# A minibinder against a Panacea domain protein

Our target is a Panacea domain-containing protein from Hyphomicrobiales. The site we are looking at combines helices and loops, with aromatic and aliphatic side chains lying alongside acidic ones. Our binder is a helical miniprotein of 65 residues. Every structure and binding outcome here is computed, and none is measured.

The target sequence: MTIRLDTAARFLCEQSGWSISNLQLQKLLYLAQVEHAARCNGAELVGDKFQAWDYGPVIPKLYGRLKMFGAGRVEDVFRDALTLKQESDSHESLATVWSDFGDVAPGELIEVTHWDRGGWAQRYEPGIRSIPIRQTDIIEEARNRSEYADEWRSVIAA

The starting binder: MKIEPATEENFEDMAKALQQFGNYSEEFLREAFARAKEKFGDKLPEKTAGEFFDLVEAEYKAATQ

The predicted pose of the binder on its target:
Amino acid sequence: MTIRLDTAARFLCEQSGWSISNLQLQKLLYLAQVEHAARCNGAELVGDKFQAWDYGPVIPKLYGRLKMFGAGRVEDVFRDALTLKQESDSHESLATVWSDFGDVAPGELIEVTHWDRGGWAQRYEPGIRSIPIRQTDIIEEARNRSEYADEWRSVIAA
Amino acid sequence: MKIEPATEENFEDMAKALQQFGNYSEEFLREAFARAKEKFGDKLPEKTAGEFFDLVEAEYKAATQ
């Protein structure tokens, strides 16, 4: 069962002390979706769909809600968020992603989500924003992180 | 896969993409691109999308301080 988008988004913002931007939040949510698929047999963390935009994966509905903040810090607009259970797989997926990527620069997050074996790369077409990244693409990315682990380590070490 | 390098040929598409995540005027972006061309010269096409994004963001923060 998925969690609400607001629950996932607020969790990441809270972990950051509310210091992250719309762009960073989008990338962290995508990375959490991949992490959750990897640890939970392909399950979705959130039911919302990612699209392949020029600067990486984006959930368009969330983008629209956060657009008002420009490049600045996201403020708490997540009124539908629930308390995330600390023992849940969803919490573990989000906490792991924050631990691994929370201090990563925005440009580096873009590069990480652009990995050639990732779901964004499978769908991205220059000049076309609305191409969905399917959960099957995200599952394949999770598999590729294991199968091509040396390549993946190079991507995230950069 | 890397996004295509910042060039004069793709400036408008690059500018639109940058403007999705920031309140950058087109004039600011043209000036930032011109400064990047002067600074990096022949190496400008080698910049990744992420590297260029961070460069533009840093210039914007400095200019709005």
């Amino acid at each position: 069962m998925t969690i609400r988008l607001d629950t996932a988004a607020r969790f990441l913002c809270e972990q950051s002390g509310w210091s992250i931007s719309n762009l960073q939040l989008q990338k962290l949510l995508y990375l959490a979706q991949v992490e959750h698929a990897a640890r939970c047999n392909g399950a979705e963390l959130v039911g919302d769909k990612f699209q392949a935009w020029d600067y990486g994966p984006v959930i368009p509905k969330l983008y629209g809600r956060l657009k008002m903040f420009g490049a600045g810090r996201v403020e708490d607009v997540f009124r539908d968020a629930l308390t995330l259970k600390q023992e849940s797989d969803s919490h573990e997926s989000l906490a792991t992603v924050w631990s691994d990527f929370g201090d990563v620069a925005p440009g580096e997050l873009i590069e990480v989500t652009h990995w050639d074996r990732g779901g964004w790369a499978q769908r991205y077409e220059p000049g076309i924003r609305s191409i969905p990244i399917r959960q099957t693409d995200i599952i394949e990315e999770a598999r590729n992180r294991s199968e091509y682990a040396d390549e993946w380590r190079s991507v995230i070490a950069a | 896969m890397k996004i295509e390098p910042a060039t004069e040929e793709n400036f408008e598409d690059m500018a639109k993409a940058l403007q999705q995540f920031g309140n950058y005027s087109e004039e600011f972006l043209r000036e930032a691109f011109a400064r990047a061309k002067e600074k990096f010269g022949d190496k400008l096409p080698e910049k990744t999308a992420g590297e260029f994004f961070d460069l533009v963001e840093a210039e914007y923060k400095a200019a709005t301080q």

Let's get our bearings in the starting model. On the binder's helix 1, Ala17 and Leu18 rest on the target's Tyr55, while Gln20 and Phe21 meet the target's Trp53 and Tyr63. From helix 3, the binder's Phe53 also reaches Tyr55. Near the start of that helix, the binder's Thr48 and Gly50 hydrogen-bond to the target's Glu111. Both chains have an Asp54: the target's lies beside Tyr55, and the binder's hydrogen-bonds to the backbone of the target's Gly107.

Each edit is made in the binder, and each variant is compared with the running best, which for now is the starting design.

## The amino terminus and helix 3

We begin with Ile3→Leu, and computed binding goes down. Isoleucine, in the amino-terminal loop, lies against the target's Asp54 and His114. Leucine is just as hydrophobic but branches differently, so shape may matter beside these polar neighbours. The variant has no reliable placement on the target, however, so we cannot check that.

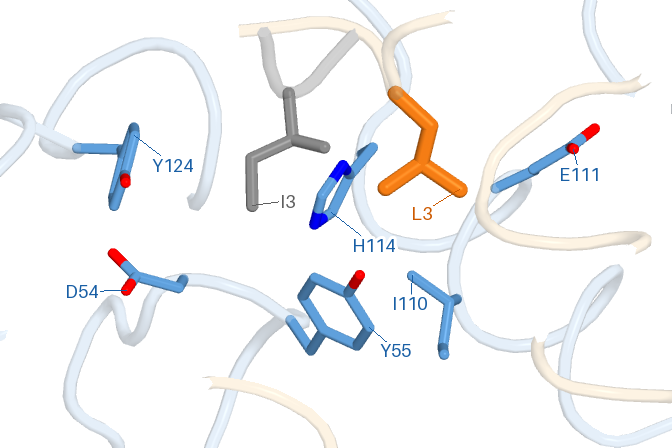
Ile3→Leu near the target's Asp54, His114 and Tyr124, with the old side chain gray, the new one orange and target residues blue. Here and below, any dashes link polar atoms that lie close in one sampled model; a bond that most other predictions lack is treated as absent in the text.

With Glu57→Arg, predicted binding is reduced. This helix 3 glutamate only grazes the target's Ala71 and Pro106, and the arginine variant's position is uncertain. The edit reverses a charge and adds length, but such light contacts do not explain the loss.

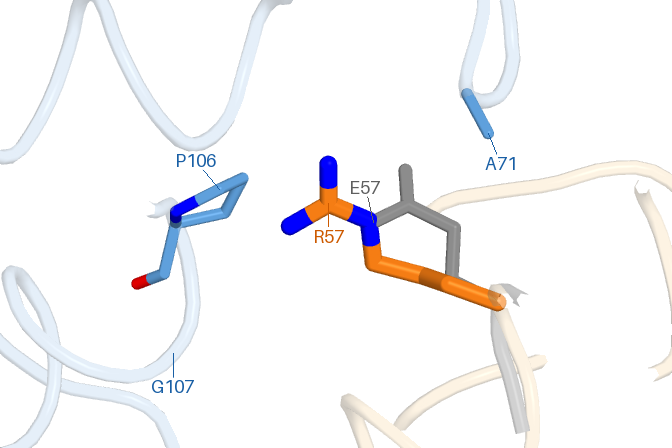
Glu57→Arg, laid onto the earlier design's pose, with the target's Ala71, Pro106 and Gly107.

## Around the target's Tyr55 and Leu23

Now take Ala17→Val: computed binding falls. Alanine's methyl group sits against the target's Asp54 and Tyr55. Valine adds bulk right next to the backbone and is less comfortable in a helix. With no dependable model of the new complex, crowding is only an inference.

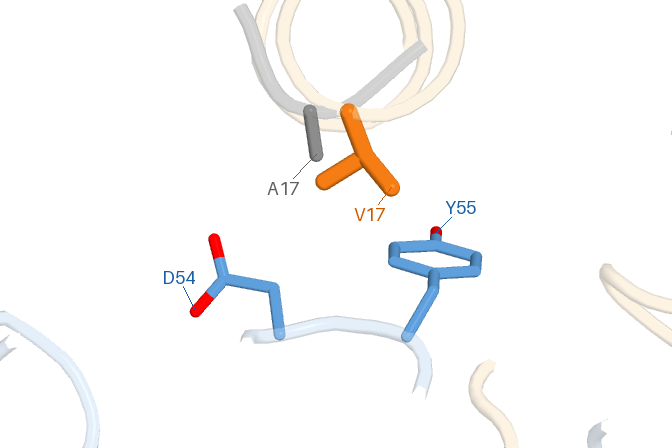
Ala17→Val beside the target's Asp54 and Tyr55.

Ala17→Tyr also reduces predicted binding. A ring might in principle stack on the target's Tyr55, but it has to fit where a methyl group already makes contact. The binder finds no clear orientation, consistent with a shortage of room.

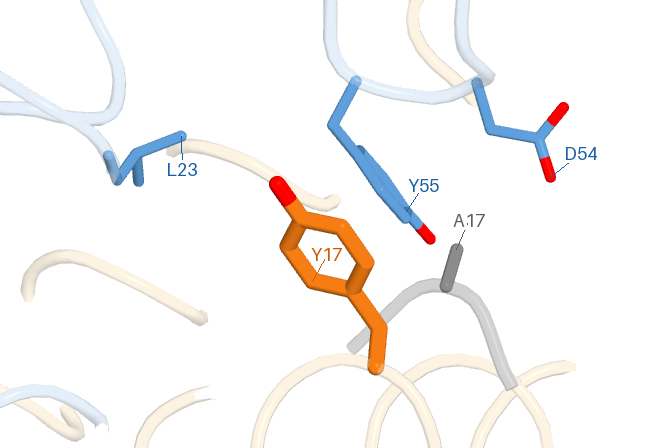
Ala17→Tyr with the target's Leu23, Asp54 and Tyr55.

One turn along helix 1, Phe21→Asn sends computed binding down. Phenylalanine nestles among the target's Asn22, Leu23, Trp53, Val58 and Tyr63, and its backbone hydrogen-bonds to that of the target's Ala71. A small polar amide probably cannot fill this largely hydrophobic hollow, though the variant's placement is too uncertain to show it.

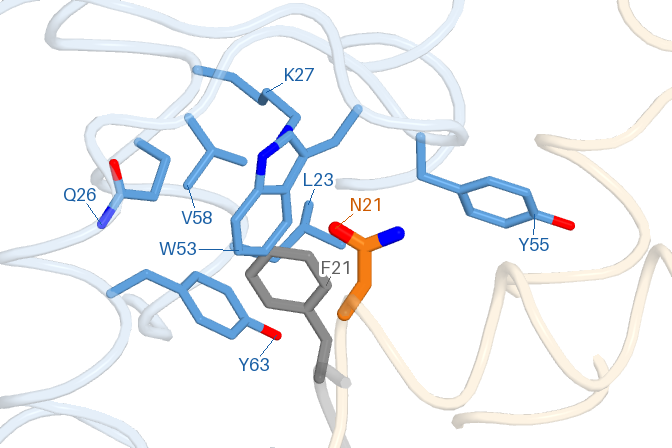
Phe21→Asn among the target's Leu23, Trp53, Tyr55, Val58 and Tyr63.

Over on helix 3, we try Phe53→Gln, and predicted binding is reduced. The original ring covers the target's Leu23, Tyr55, Pro106 and Ile110, a mostly nonpolar patch. Glutamine is flexible and polar, and presumably a poor match for it. No convincing complex emerges.

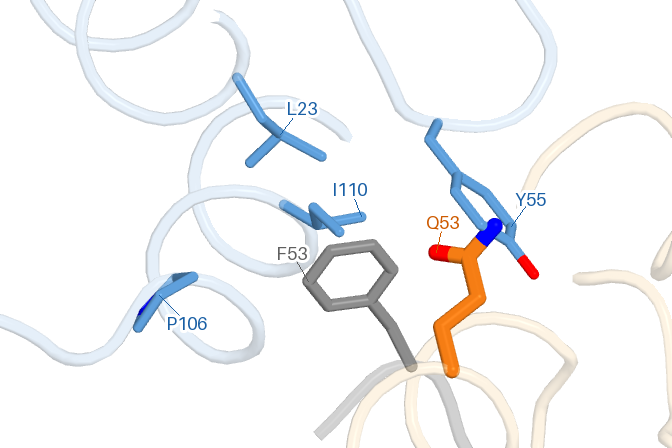
Phe53→Gln, laid onto the earlier design's pose, with the target's Leu23, Tyr55, Pro106 and Ile110.

What about Phe53→Leu? Computed binding goes down here too, again without a trustworthy arrangement of the two chains. Leucine keeps the hydrophobic character, so that alone seems insufficient. The patch may need the reach and flat face of an aromatic ring.

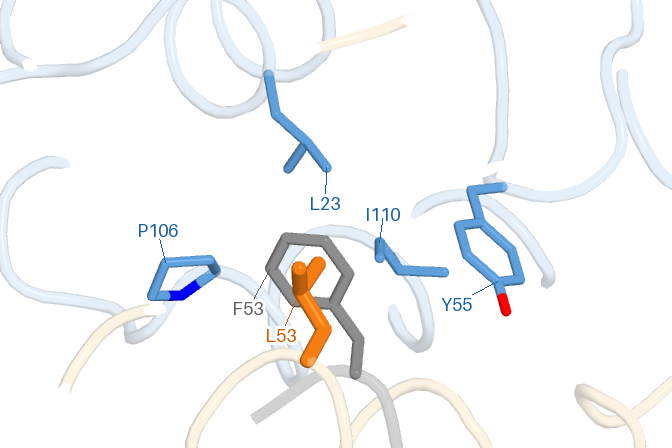
Phe53→Leu facing the target's Leu23, Tyr55, Pro106 and Ile110.

## The loops and the rim of the site

Lys2→Glu reduces predicted binding. The lysine has no persistent contact with the target, and the variant cannot be placed with confidence. Added negative charge might be unwelcome near the target's acidic residues, but no contact demonstrates this.

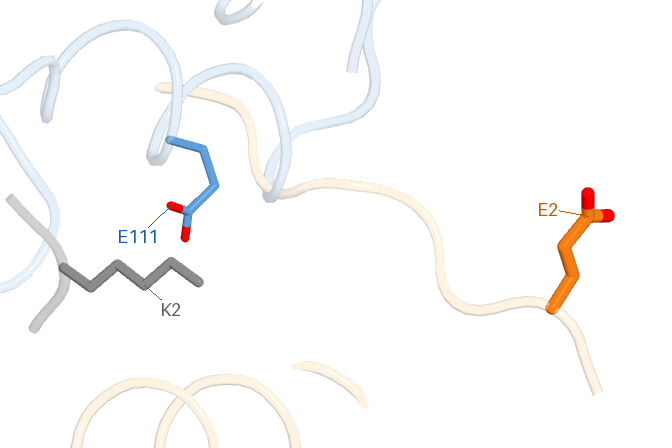
Lys2→Glu, laid onto the earlier design's pose, with the target's Glu111.

Next comes Tyr24→Glu, for which computed binding drops. Tyrosine sits in the loop after helix 1 and just brushes the target's Ala71. The variant's position is unresolved, and losing so faint a contact hardly accounts for the outcome.

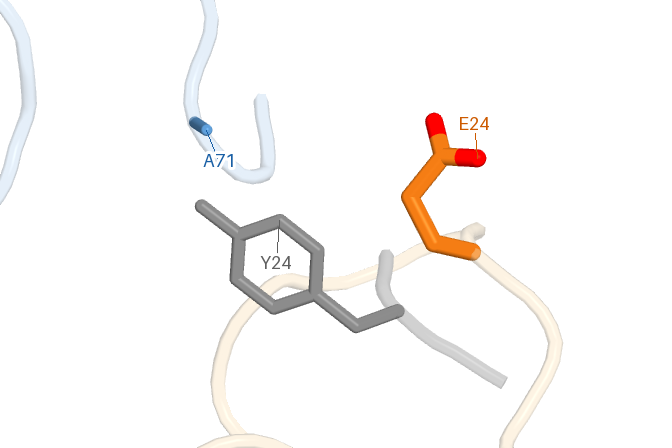
Tyr24→Glu, laid onto the earlier design's pose, with the target's Ala71.

Returning to helix 1 with Ala17→Gln, we find predicted binding reduced. Glutamine is unbranched near the backbone and can hydrogen-bond, yet it gives no reliable complex. Like valine and tyrosine, it is larger than alanine, which suggests limited space against the target's Asp54 and Tyr55.

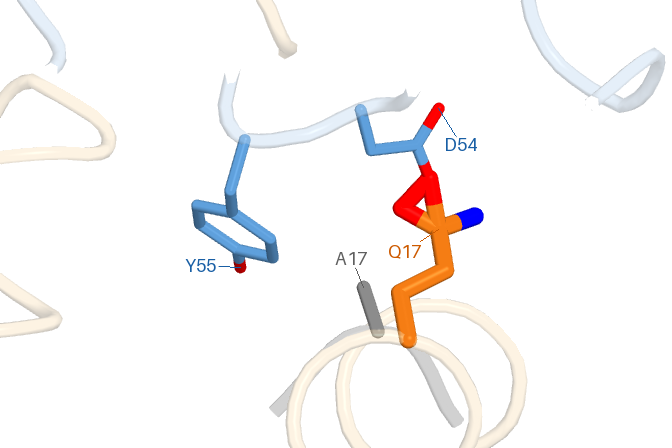
Ala17→Gln next to the target's Asp54 and Tyr55.

For Gln20→Asn, predicted binding is essentially unchanged. Both residues contact the target's Tyr63 and hydrogen-bond to it through their backbone. The shorter asparagine gives up contact with the target's Trp53 and gains a hydrogen bond to its Arg129. The exchange appears roughly even, and the running best keeps glutamine.

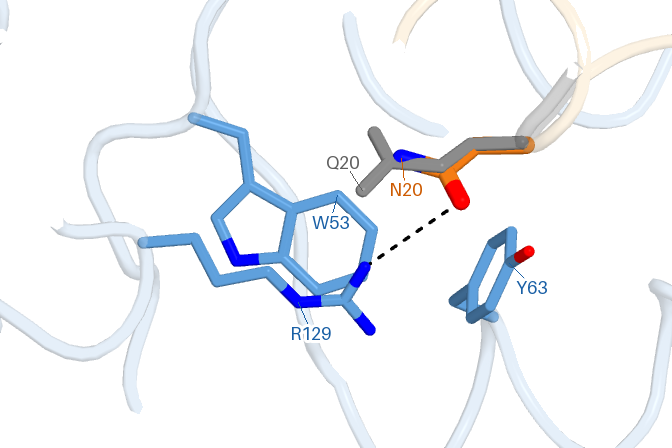
Gln20→Asn with the target's Trp53, Tyr63 and Arg129.

Tyr24→Asp brings computed binding down, and leaves the binder's placement in doubt. As with glutamate, an acid replaces the ring at the edge of the target's Ala71. So far, either the new charge or the missing ring could be responsible.

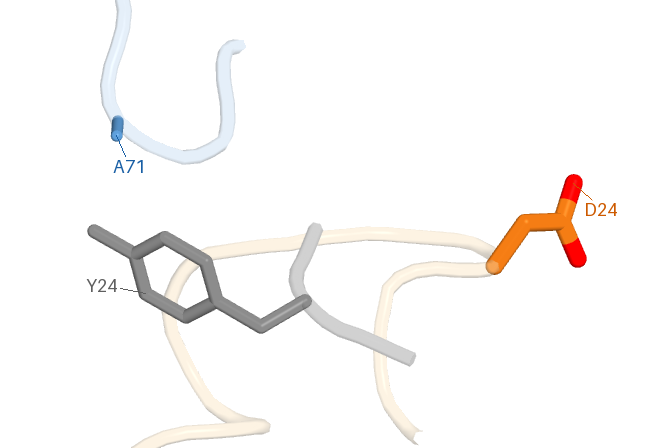
Tyr24→Asp, laid onto the earlier design's pose, with the target's Ala71.

With Tyr24→Leu, predicted binding is again reduced, and again no dependable complex forms. Leucine is neutral, so charge cannot be the whole story. All three replacements remove the tyrosine ring, which may support the binder's own loop. Its marginal contact with the target offers little explanation.

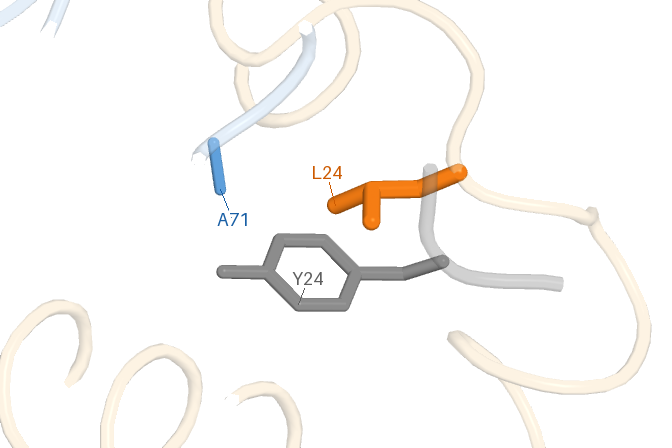
Tyr24→Leu near the target's Ala71.

At the entrance to helix 3, Thr48→Lys leaves computed binding about level. Threonine lies against the target's Glu111 and hydrogen-bonds to it. You might expect lysine to form a salt bridge, but it makes only glancing contact. Meanwhile, the binder's Met14 picks up contact with the target's Tyr55, perhaps compensating. Threonine stays, and the running best is still the starting design.

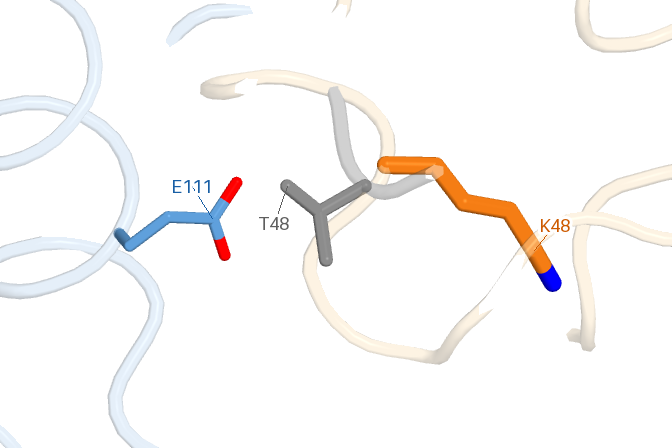
Thr48→Lys beside the target's Glu111.

## Helix 3 and the amino-terminal loop

Now consider Phe53→Tyr. Computed binding goes up by a large margin. Tyrosine contacts the same target residues as phenylalanine: Leu23, Tyr55, Pro106 and Ile110. Keeping the ring fits what glutamine and leucine suggested, but why should a hydroxyl help so much? It makes no hydrogen bond to the target that we can identify. It might refine the fit or suit a partly exposed edge, but the contacts leave that open. This variant becomes the running best.

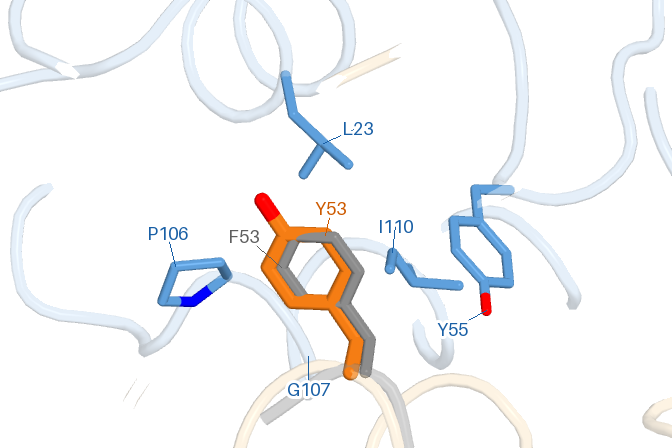
Phe53→Tyr against the target's Leu23, Tyr55, Pro106, Gly107 and Ile110.

On that background we make Ile3→Asn, and predicted binding is improved. With the binder's Tyr53 in place, Ile3 no longer holds a lasting contact with the target. Asparagine hydrogen-bonds to the target's His114 and to the backbone of its Asp54, and the binder's Lys2 now rests on the target's Trp120. The amide probably fastens the loop by pairing with polar groups, which neither isoleucine nor leucine can do with its side chain. We carry Asn3 forward along with Tyr53.

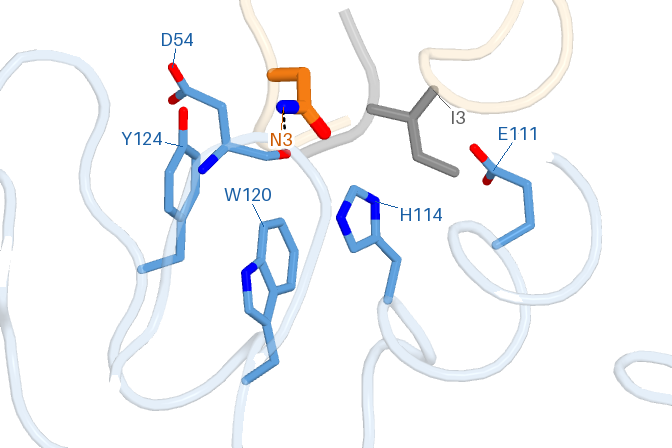
Ile3→Asn with the target's Asp54, Glu111, His114, Trp120 and Tyr124.

## Along helices 1 and 3

Leu18→Val greatly reduces predicted binding. Valine still touches the target's Tyr55, as leucine does, but look at what happens elsewhere. The binder's Asn3 loses its hydrogen bond to the backbone of the target's Asp54, and the binder's Phe21 loses contact with the target's Trp53. A shorter, β-branched side chain may change how helix 1 sits, with effects across the interface.

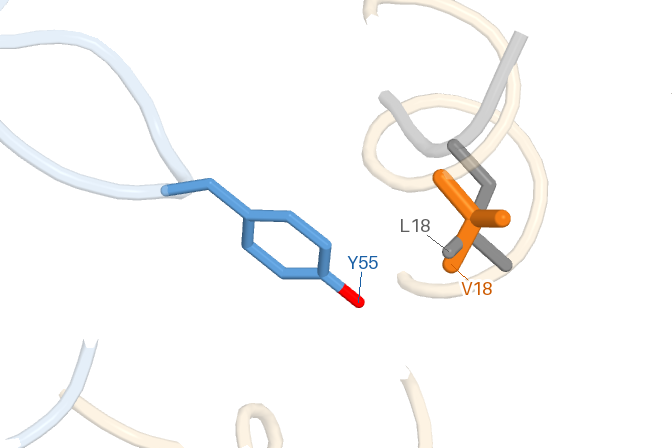
Leu18→Val against the target's Tyr55.

We try Ala17→Gln again, now alongside Asn3 and Tyr53, and computed binding goes down sharply. This time we can inspect the contacts. Glutamine still meets the target's Asp54 and Tyr55 and even adds a hydrogen bond to that aspartate, while the binder's Lys2 comes away from the target's Trp120. As with the other enlargements here, the likely cost is a disturbed fit. An extra hydrogen bond does not guarantee a better design.

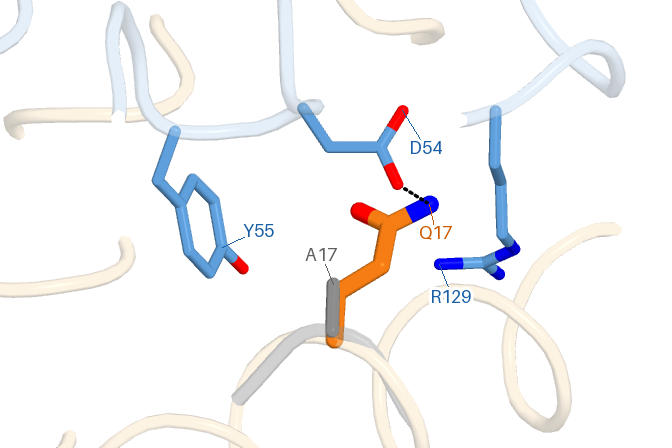
Ala17→Gln with the target's Asp54, Tyr55 and Arg129.

With Ala62→Lys, predicted binding is practically unchanged. Near the far end of helix 3, neither residue makes sustained contact with the target. The binder's Phe21 gains contact with the target's Val58, to no evident benefit, and we keep alanine.

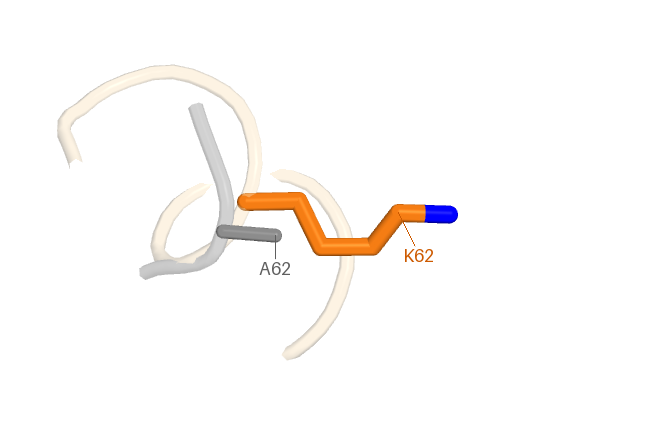
Ala62→Lys, with no target residue close enough to be drawn.

## The interface as a whole

The best design overall carries Phe53→Tyr and Ile3→Asn. Its predicted binding is greatly improved over the start, and its interface is modelled with confidence.

Its sequence: MKNEPATEENFEDMAKALQQFGNYSEEFLREAFARAKEKFGDKLPEKTAGEFYDLVEAEYKAATQ

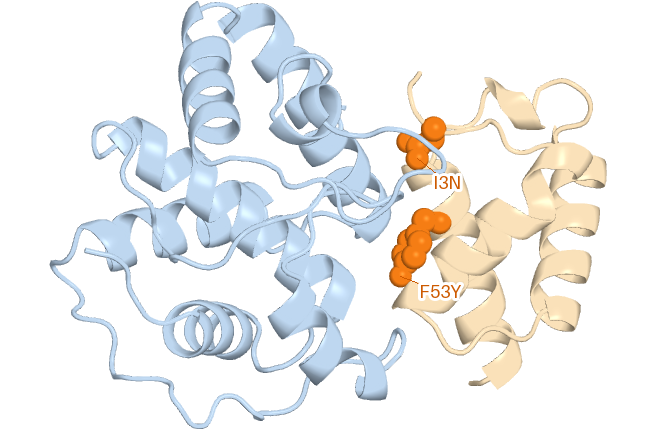
The final complex, with the target pale blue, the binder pale orange and the side chains that differ from the start as orange spheres.

So what does this target want? The predictions favor an aromatic ring at binder position 53, best of all tyrosine among those tried, over the target's Leu23, Tyr55, Pro106 and Ile110. They favor phenylalanine at binder position 21, against the target's Leu23, Trp53 and Tyr63. Beside the target's Tyr55, they prefer a small alanine at binder position 17 and leucine at 18.

Around that core, they favor asparagine at binder position 3, hydrogen-bonding to the target's His114 and Asp54 backbone. The best model also ties the binder's residues 48 to 50 to the target's Glu111, and the binder's Asp54 to the backbone of the target's Gly107. Binder positions 20, 48 and 62 each tolerate the one replacement tried.

The predictions argue against enlarging the binder's Ala17, shortening Leu18 to valine, or removing the rings at 21 and 53. They also discourage replacing the binder's Tyr24 or reversing the charges at 2 and 57, even though those residues make little contact with the target in the starting model.